The starting design was a 63-residue minibinder modelled against a type II toxin-antitoxin system PemK/MazF family toxin from Ferruginivarius sediminum.

Target: MIYREWDIVVVPFPFADQNRSKRRPALVISPPALTERYGLYWLLQITSAKNHGWADDVPIEDMNAAGLPAPSVVRIPKLATVDEPVILDRKGRLAERDREAVAKVLLRYWPIANRV

Starting design: RKFSREALKEFLKSYGFSEEIAELLLTAIEFVQENPDVIPFLVFNEKKGKWVLEVQEVEDEEQ

The predicted pose of the binder on its target:
Amino acid sequence: MIYREWDIVVVPFPFADQNRSKRRPALVISPPALTERYGLYWLLQITSAKNHGWADDVPIEDMNAAGLPAPSVVRIPKLATVDEPVILDRKGRLAERDREAVAKVLLRYWPIANRV
Amino acid sequence: RKFSREALKEFLKSYGFSEEIAELLLTAIEFVQENPDVIPFLVFNEKKGKWVLEVQEVEDEEQ
């Protein structure tokens, strides 16, 4: 298992504009059982804090721990499932207070009561 | 990697996902396996009042 819960990772995000491809940060929230058993990861979208407008976006307070160069939010309502090879790199890992903030909102959207 | 769709569906449901959401997640996984550079996200669509799969939006770039 290469990536762990609370890791900030990078995934591909192709533009509609064919001139360039884009990479994008995402937050790993998958339990070990999903990854060990199926080789899959659950990811939450991370986007610029300037792209607000979603009521339950969670701002990241410790940007250095997350490895992010600019103010960002975790967009809890957007969940992706990907195979491990889709993940291109690791940028950092959420600090504890940011994990707590995400976890409170996460329970509202995703029925992840026990992460076994 | 190939896995039993039904086994994974039961795993997702045992984790607390509804049948509807589990099926959407399975569809998303199958899509990513065929199209690894296009990642659909499961999101609640307020206009439709239900969970849907959406292709990731254009966002600010990261190096």

The binder's first strand lay along target residues 78–81, with Leu42 hydrogen-bonded backbone to backbone with target Leu79. Its first two helices and nearby loops covered a largely hydrophobic surface that included target Tyr38, Leu40, Trp42 and Trp110.

No experiment stands behind these structures or outcomes; all are predictions. Each step altered the reference, the best design so far, which was initially the starting design. Residues belong to the binder unless labelled as the target's.

## Step 1

As a result of p.Gln33Tyr/p.Leu42Val/p.Phe44Ile, predicted affinity held about level. On the second helix, Tyr33 hydrogen-bonded to the backbone of target Tyr38. On the first strand, Val42 preserved the backbone pairing and Ile44 reached target Tyr109. Losses elsewhere, including Ile39's contacts with target Val11 and Val86, may have offset these gains. The reference stood.

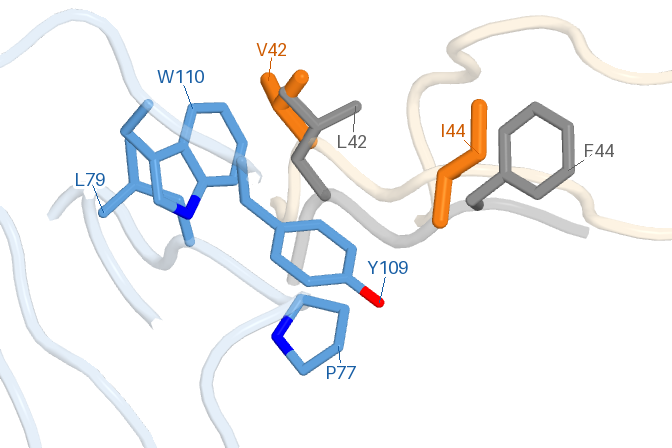
Changes p.Leu42Val/p.Phe44Ile beside target Leu79, Tyr109 and Trp110, with old side chains gray, new ones orange and target residues blue. The close-ups each come from a single predicted structure, whose polar contacts are dashed; the discussion ignores those that don't recur across predictions.

## Step 2

The changes p.Ile39Asp/p.Val43Asn/p.Asp60Arg greatly weakened predicted binding and were discarded. The variant could not be placed reliably. Ile39 had sat among target Val11, Pro12, Val82 and Val86, and Val43 against target Trp54 and Lys78. Burying charged or polar groups at these strand positions probably cost too much, though the distant Arg60 could also have contributed.

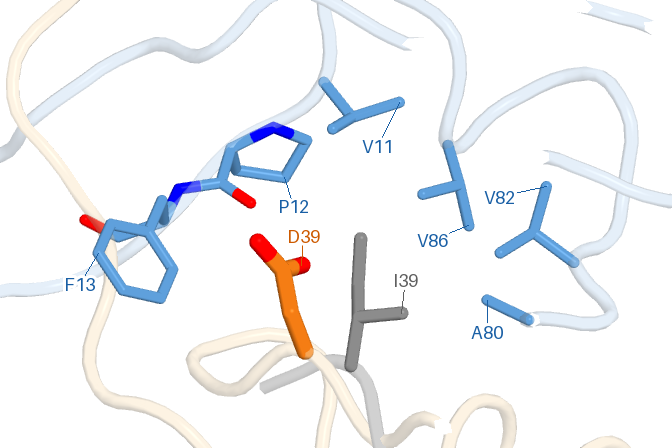
Change p.Ile39Asp, laid onto the earlier pose, near target Val11, Pro12, Val82 and Val86.

## Step 3

Judged against the reference, p.Phe3Ser/p.Gln33His/p.Ile39Trp conferred diminished predicted binding and was dropped. Ser3, near the N-terminus, lost phenylalanine's contact with target Tyr38, and His33 found no lasting partner. Trp39 met target Val11 and Phe13 but left the rest of isoleucine's site as the binder shifted, suggesting that it was too bulky.

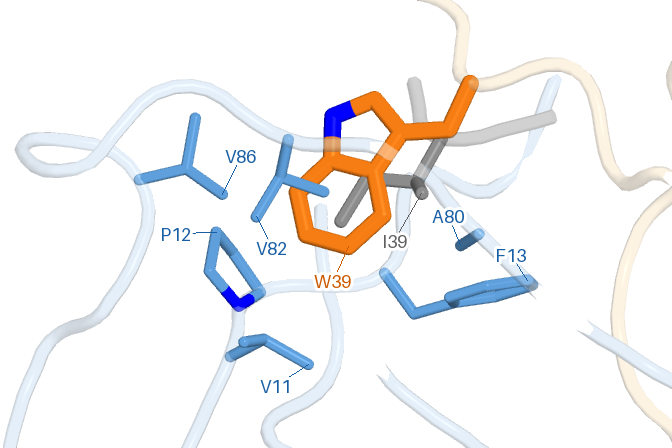
Change p.Ile39Trp among target Val11, Phe13, Val82 and Val86.

## Step 4

With p.Leu42Val/p.Glu61Ile, predicted affinity stayed about the same, and the reference remained. Val42 again retained leucine's backbone bond and its contact with target Trp110. Near the C-terminus, Ile61 only grazed target Pro12, much as glutamate had grazed target Lys22.

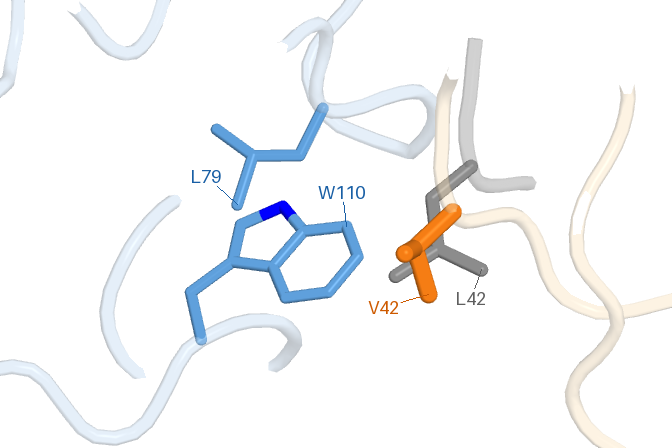
Change p.Leu42Val beside target Leu79 and Trp110.

## Step 5

The changes p.Phe11Asp/p.Ile29Thr/p.Phe44Tyr weakened modelled binding and were not kept. On the first helix, Phe11 had covered target Ala33, Leu34 and Tyr38. Aspartate instead formed a salt bridge with target Arg37 and a hydrogen bond with target Tyr38. Thr29, on the second helix, lost target Thr81, while Tyr44 gained a backbone bond to target Pro77. The pose moved, and the new polar bonds apparently did not repay the lost hydrophobic burial.

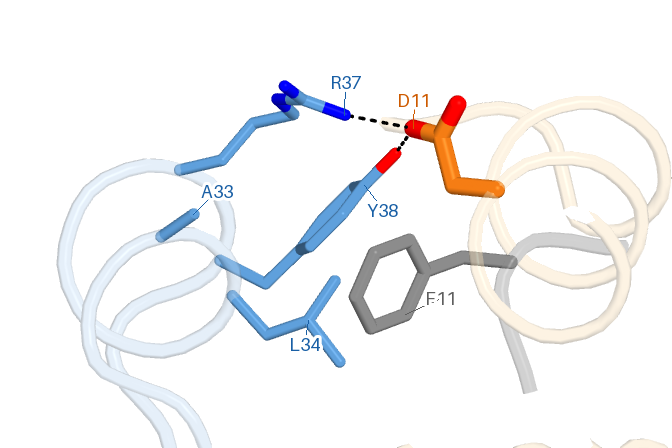
Change p.Phe11Asp near target Ala33, Leu34, Arg37 and Tyr38.

## Step 6

Against the reference, p.Pro36Ala/p.Gln56Leu/p.Glu59Met made little difference to predicted binding and was set aside. Ala36 lost proline's faint loop contacts, Leu56 on the second strand traded target Phe13 for Pro14, and Met59 reached target residues 19–21. The binder also shifted, parting Tyr15 from target Trp42, so gains and losses may have cancelled.

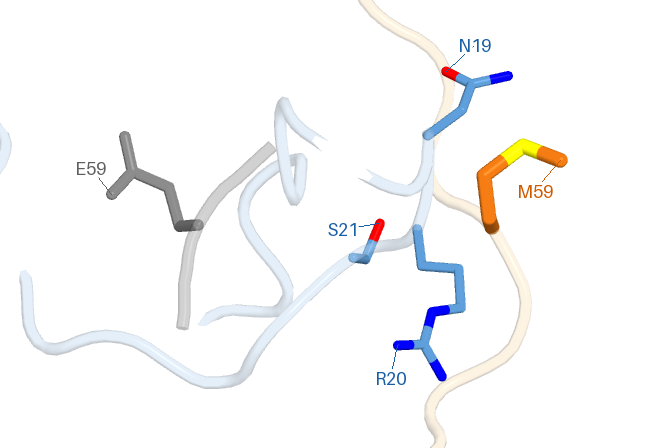
Change p.Glu59Met, with the old binder laid onto the new pose, near target Asn19, Arg20 and Ser21.

## Step 7

As a result of p.Leu8Ala/p.Phe41Ile, predicted affinity increased, giving a new reference. Both side chains shrank. On the first helix, Ala8 gave up most of leucine's contact with target Tyr38 and Leu40. On the strand, Ile41 kept target Lys78 and Ala80, lost target Gln45 and Leu79, and gained target Phe13. The binder resettled, bringing Val32 against target Leu40 and Thr81. Less bulk may have allowed a better fit, but neither change was tested alone.

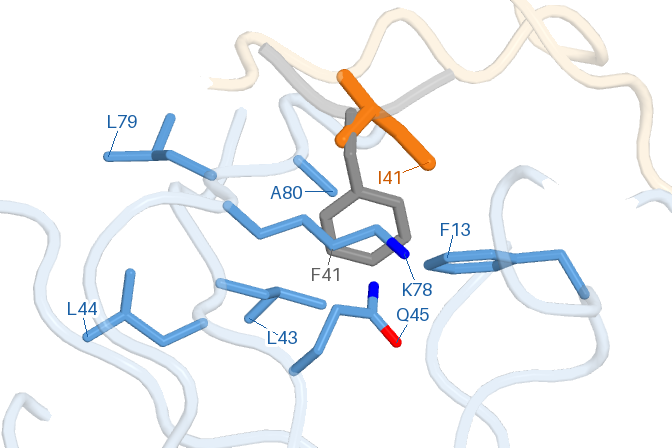
Change p.Phe41Ile among target Phe13, Gln45, Lys78, Leu79 and Ala80.

## Step 8

The changes p.Ala8Glu/p.Glu54Phe/p.Glu59Val left predicted binding essentially unchanged and were not adopted. Glu8 formed a salt bridge with target Arg37, Phe54 on the second strand met target Ala16, and Val59 made a backbone bond with target Pro12. However, Phe3, Phe11 and Ile41 each lost a partner, which may explain the lack of net benefit.

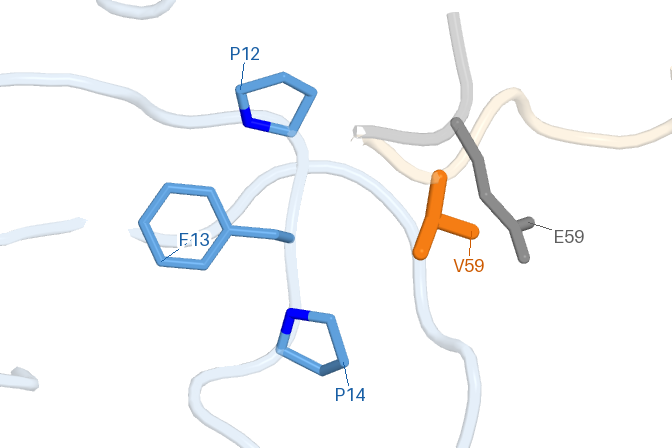
Change p.Glu59Val beside target Pro12, Phe13 and Pro14.

## Step 9

Compared with the reference, p.Tyr15Arg/p.Pro36Val/p.Glu59Asp conferred far poorer predicted binding and was rejected. No dependable pose emerged. Tyr15, on the first helix, had rested against target Pro31 and Ile112, a nonpolar site that probably suited arginine poorly. Replacing Pro36, which had touched target Asp83, may also have loosened the loop before the strand. Glu59 had contributed little contact.

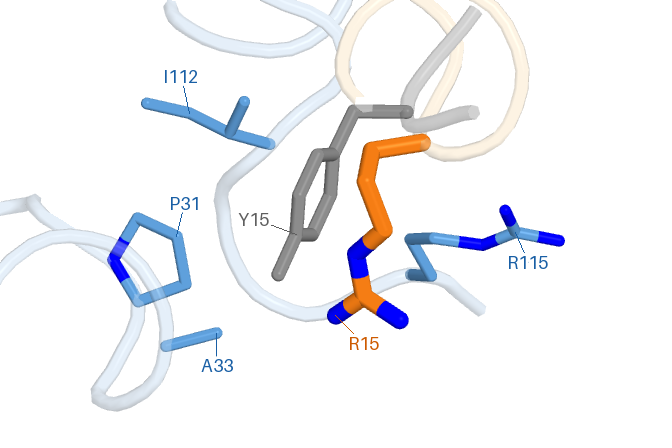
Change p.Tyr15Arg, laid onto the earlier pose, near target Pro31, Ile112 and Arg115.

## Step 10

Following p.Leu25Val/p.Trp51Tyr, predicted affinity fell steeply, and the reference stayed. The model could not settle on a pose. Trp51, on the second strand, had touched target Pro77, Tyr109 and Trp110, which a smaller ring might cover less well. Leu25 had only brushed the target, but valine favors helices less and might have disturbed the binder's own fold.

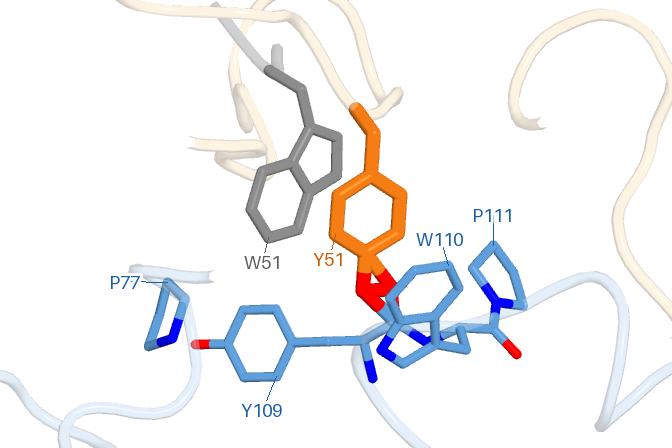
Change p.Trp51Tyr near target Pro77, Tyr109 and Trp110.

## Step 11

The changes p.Ile29Leu/p.Ile41Leu/p.Val58Ile weakened computed binding and were abandoned. Leu29 added target Tyr38, but Leu41 lost target Phe13 and Lys78, and Ile58 in the last helix lost target Val86. All three remained aliphatic, so shape probably mattered, although no single culprit could be identified.

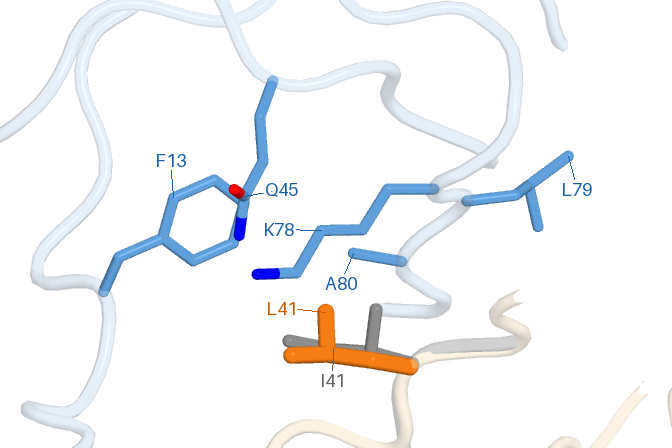
Change p.Ile41Leu among target Phe13, Lys78 and Ala80.

## Step 12

Judged against the reference, p.Arg1Ala/p.Glu57Leu/p.Val58Ile conferred no appreciable change in predicted binding and was not retained. Positions 1 and 57 had little contact before or after. Ile58 kept target Val86 this time and lost target Pro12. That tolerance suggested that Ile58 alone had not caused the previous decline.

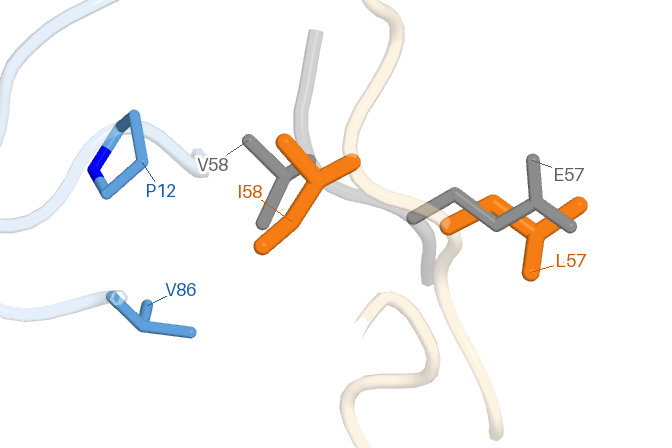
Changes p.Glu57Leu/p.Val58Ile near target Pro12 and Val86.

## Step 13

As a result of p.Pro40Ala/p.Gln56Tyr/p.Glu61Ile, modelled affinity rose, and the variant became the reference. Ala40 preserved the strand's backbone bond with target Thr81. Tyr56 stayed against target Pro14 but lost glutamine's hydrogen bond to the backbone of target Phe15. Where glutamate had hardly engaged, Ile61 lay across target Pro12, Phe13 and Pro14, and its backbone hydrogen-bonded to target Ser21. Covering this nonpolar loop plausibly helped. Ile61 had brought no gain in step 4, so any benefit seemed to depend on the surrounding changes.

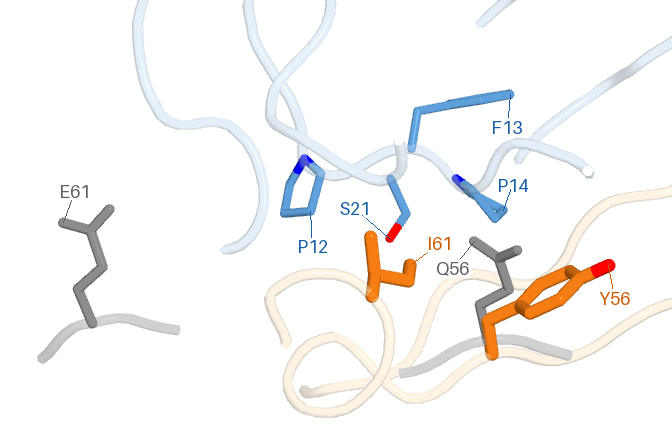
Changes p.Gln56Tyr/p.Glu61Ile, with the old binder laid onto the new pose, beside target Pro12, Phe13, Pro14 and Ser21.

## Step 14

The changes p.Gly16Tyr/p.Ile21Leu/p.Leu42Tyr weakened predicted binding and were not carried forward. Tyr16 reached target Ile112, Leu21 on the second helix added target Pro111, and Tyr42 retained leucine's partners. Although Ile41 lost target Lys78 and Ile61 lost target Phe13, the contacts did not clearly explain the decline. Replacing a loop glycine or crowding position 42 may have introduced strain.

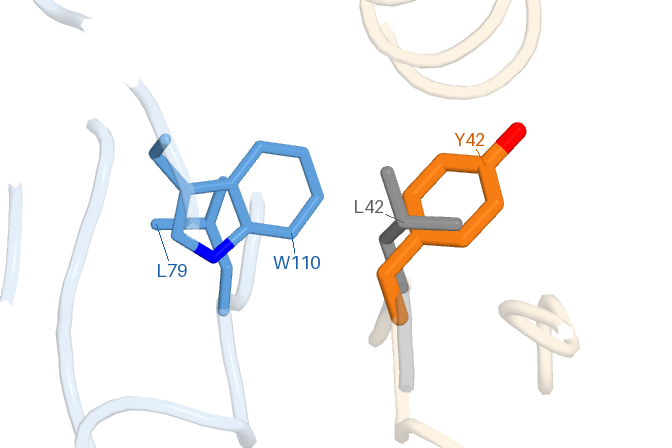
Change p.Leu42Tyr beside target Leu79 and Trp110.

## Step 15

Relative to the reference, p.Ile41Leu/p.Leu42Ile left expected binding about level, so the reference stood. Leu41 lost target Pro14 but, unlike in step 11, held target Phe13 and Lys78. Ile42 maintained the backbone pairing and the contact with target Trp110. In this setting, both positions tolerated either isomer.

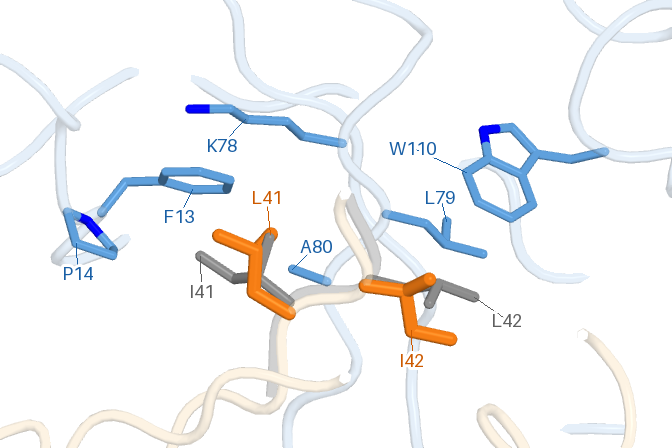
Changes p.Ile41Leu/p.Leu42Ile near target Phe13, Lys78, Leu79, Ala80 and Trp110.

## Step 16

With p.Tyr15Phe/p.Phe44Ile/p.Glu46Pro, predicted affinity increased, and the changes were kept. Lacking tyrosine's hydroxyl, Phe15 retained target Pro31, added target Ala33 and Trp42, and made a backbone bond with target Ala113. Ile44 extended the strand pairing to target Pro77 and met target Tyr109 and Trp110, both of which Trp51 relinquished. Pro46, in the following loop, also reached target Tyr109, where glutamate had had no stable partner. Better nonpolar coverage probably helped, but Ile44 had appeared in step 1 without a net gain, so the credit belonged to the combination.

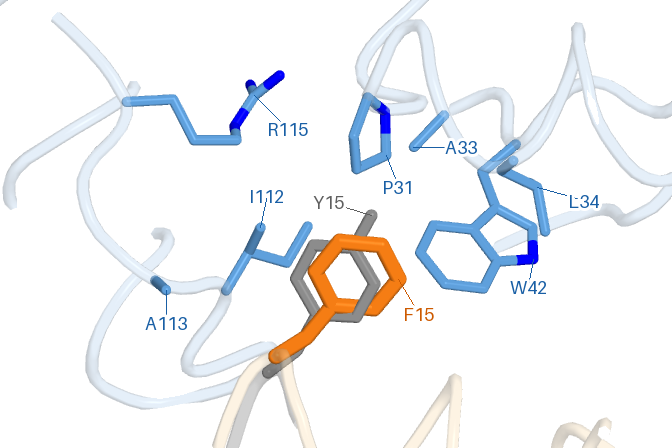
Change p.Tyr15Phe among target Pro31, Ala33, Trp42 and Ala113.

## The final design and its lessons

The best design combined the changes from steps 7, 13 and 16. It had a confidently modelled interface and was predicted to bind far better than the start.

Final design: RKFSREAAKEFLKSFGFSEEIAELLLTAIEFVQENPDVIAILVINPKKGKWVLEVYEVEDIEQ

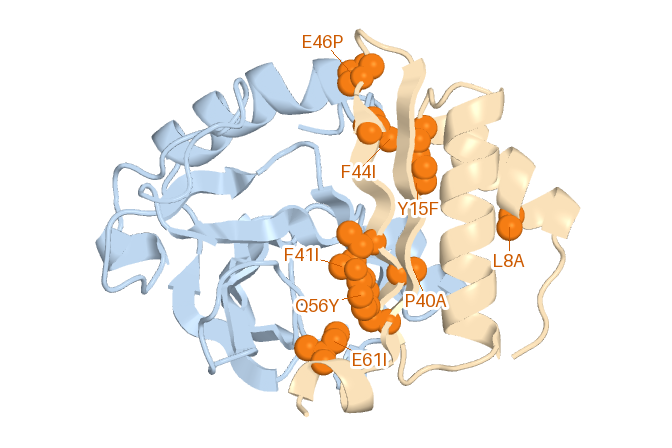
The final complex, with the target pale blue, the binder pale orange and side chains that differ from the start as orange spheres.

The predictions favored a strand paired through positions 40, 42 and 44 with target Thr81, Leu79 and Pro77. Along it, they favored branched aliphatic side chains: isoleucine at 39 and 44, isoleucine or leucine at 41, valine at 43, and leucine, isoleucine or valine at 42.

Around that strand, they favored phenylalanines at 3 and 11 against target Tyr38 and at 15 and 17 against target Trp42, with a small residue sufficing at 8. Ile29 and Val32 covered target Leu40, while Tyr56, Val58 and Ile61 covered target residues 12–14.

The models disfavored variants that put charge at 11, 15 or 39, put large rings at 39 or 42, or trimmed Leu25 and Trp51 together, though each of these warnings rested on combined changes. New salt bridges to target Arg37 brought no net predicted gain. Overall, the predictions favored well-fitted nonpolar side chains around an intact backbone pairing.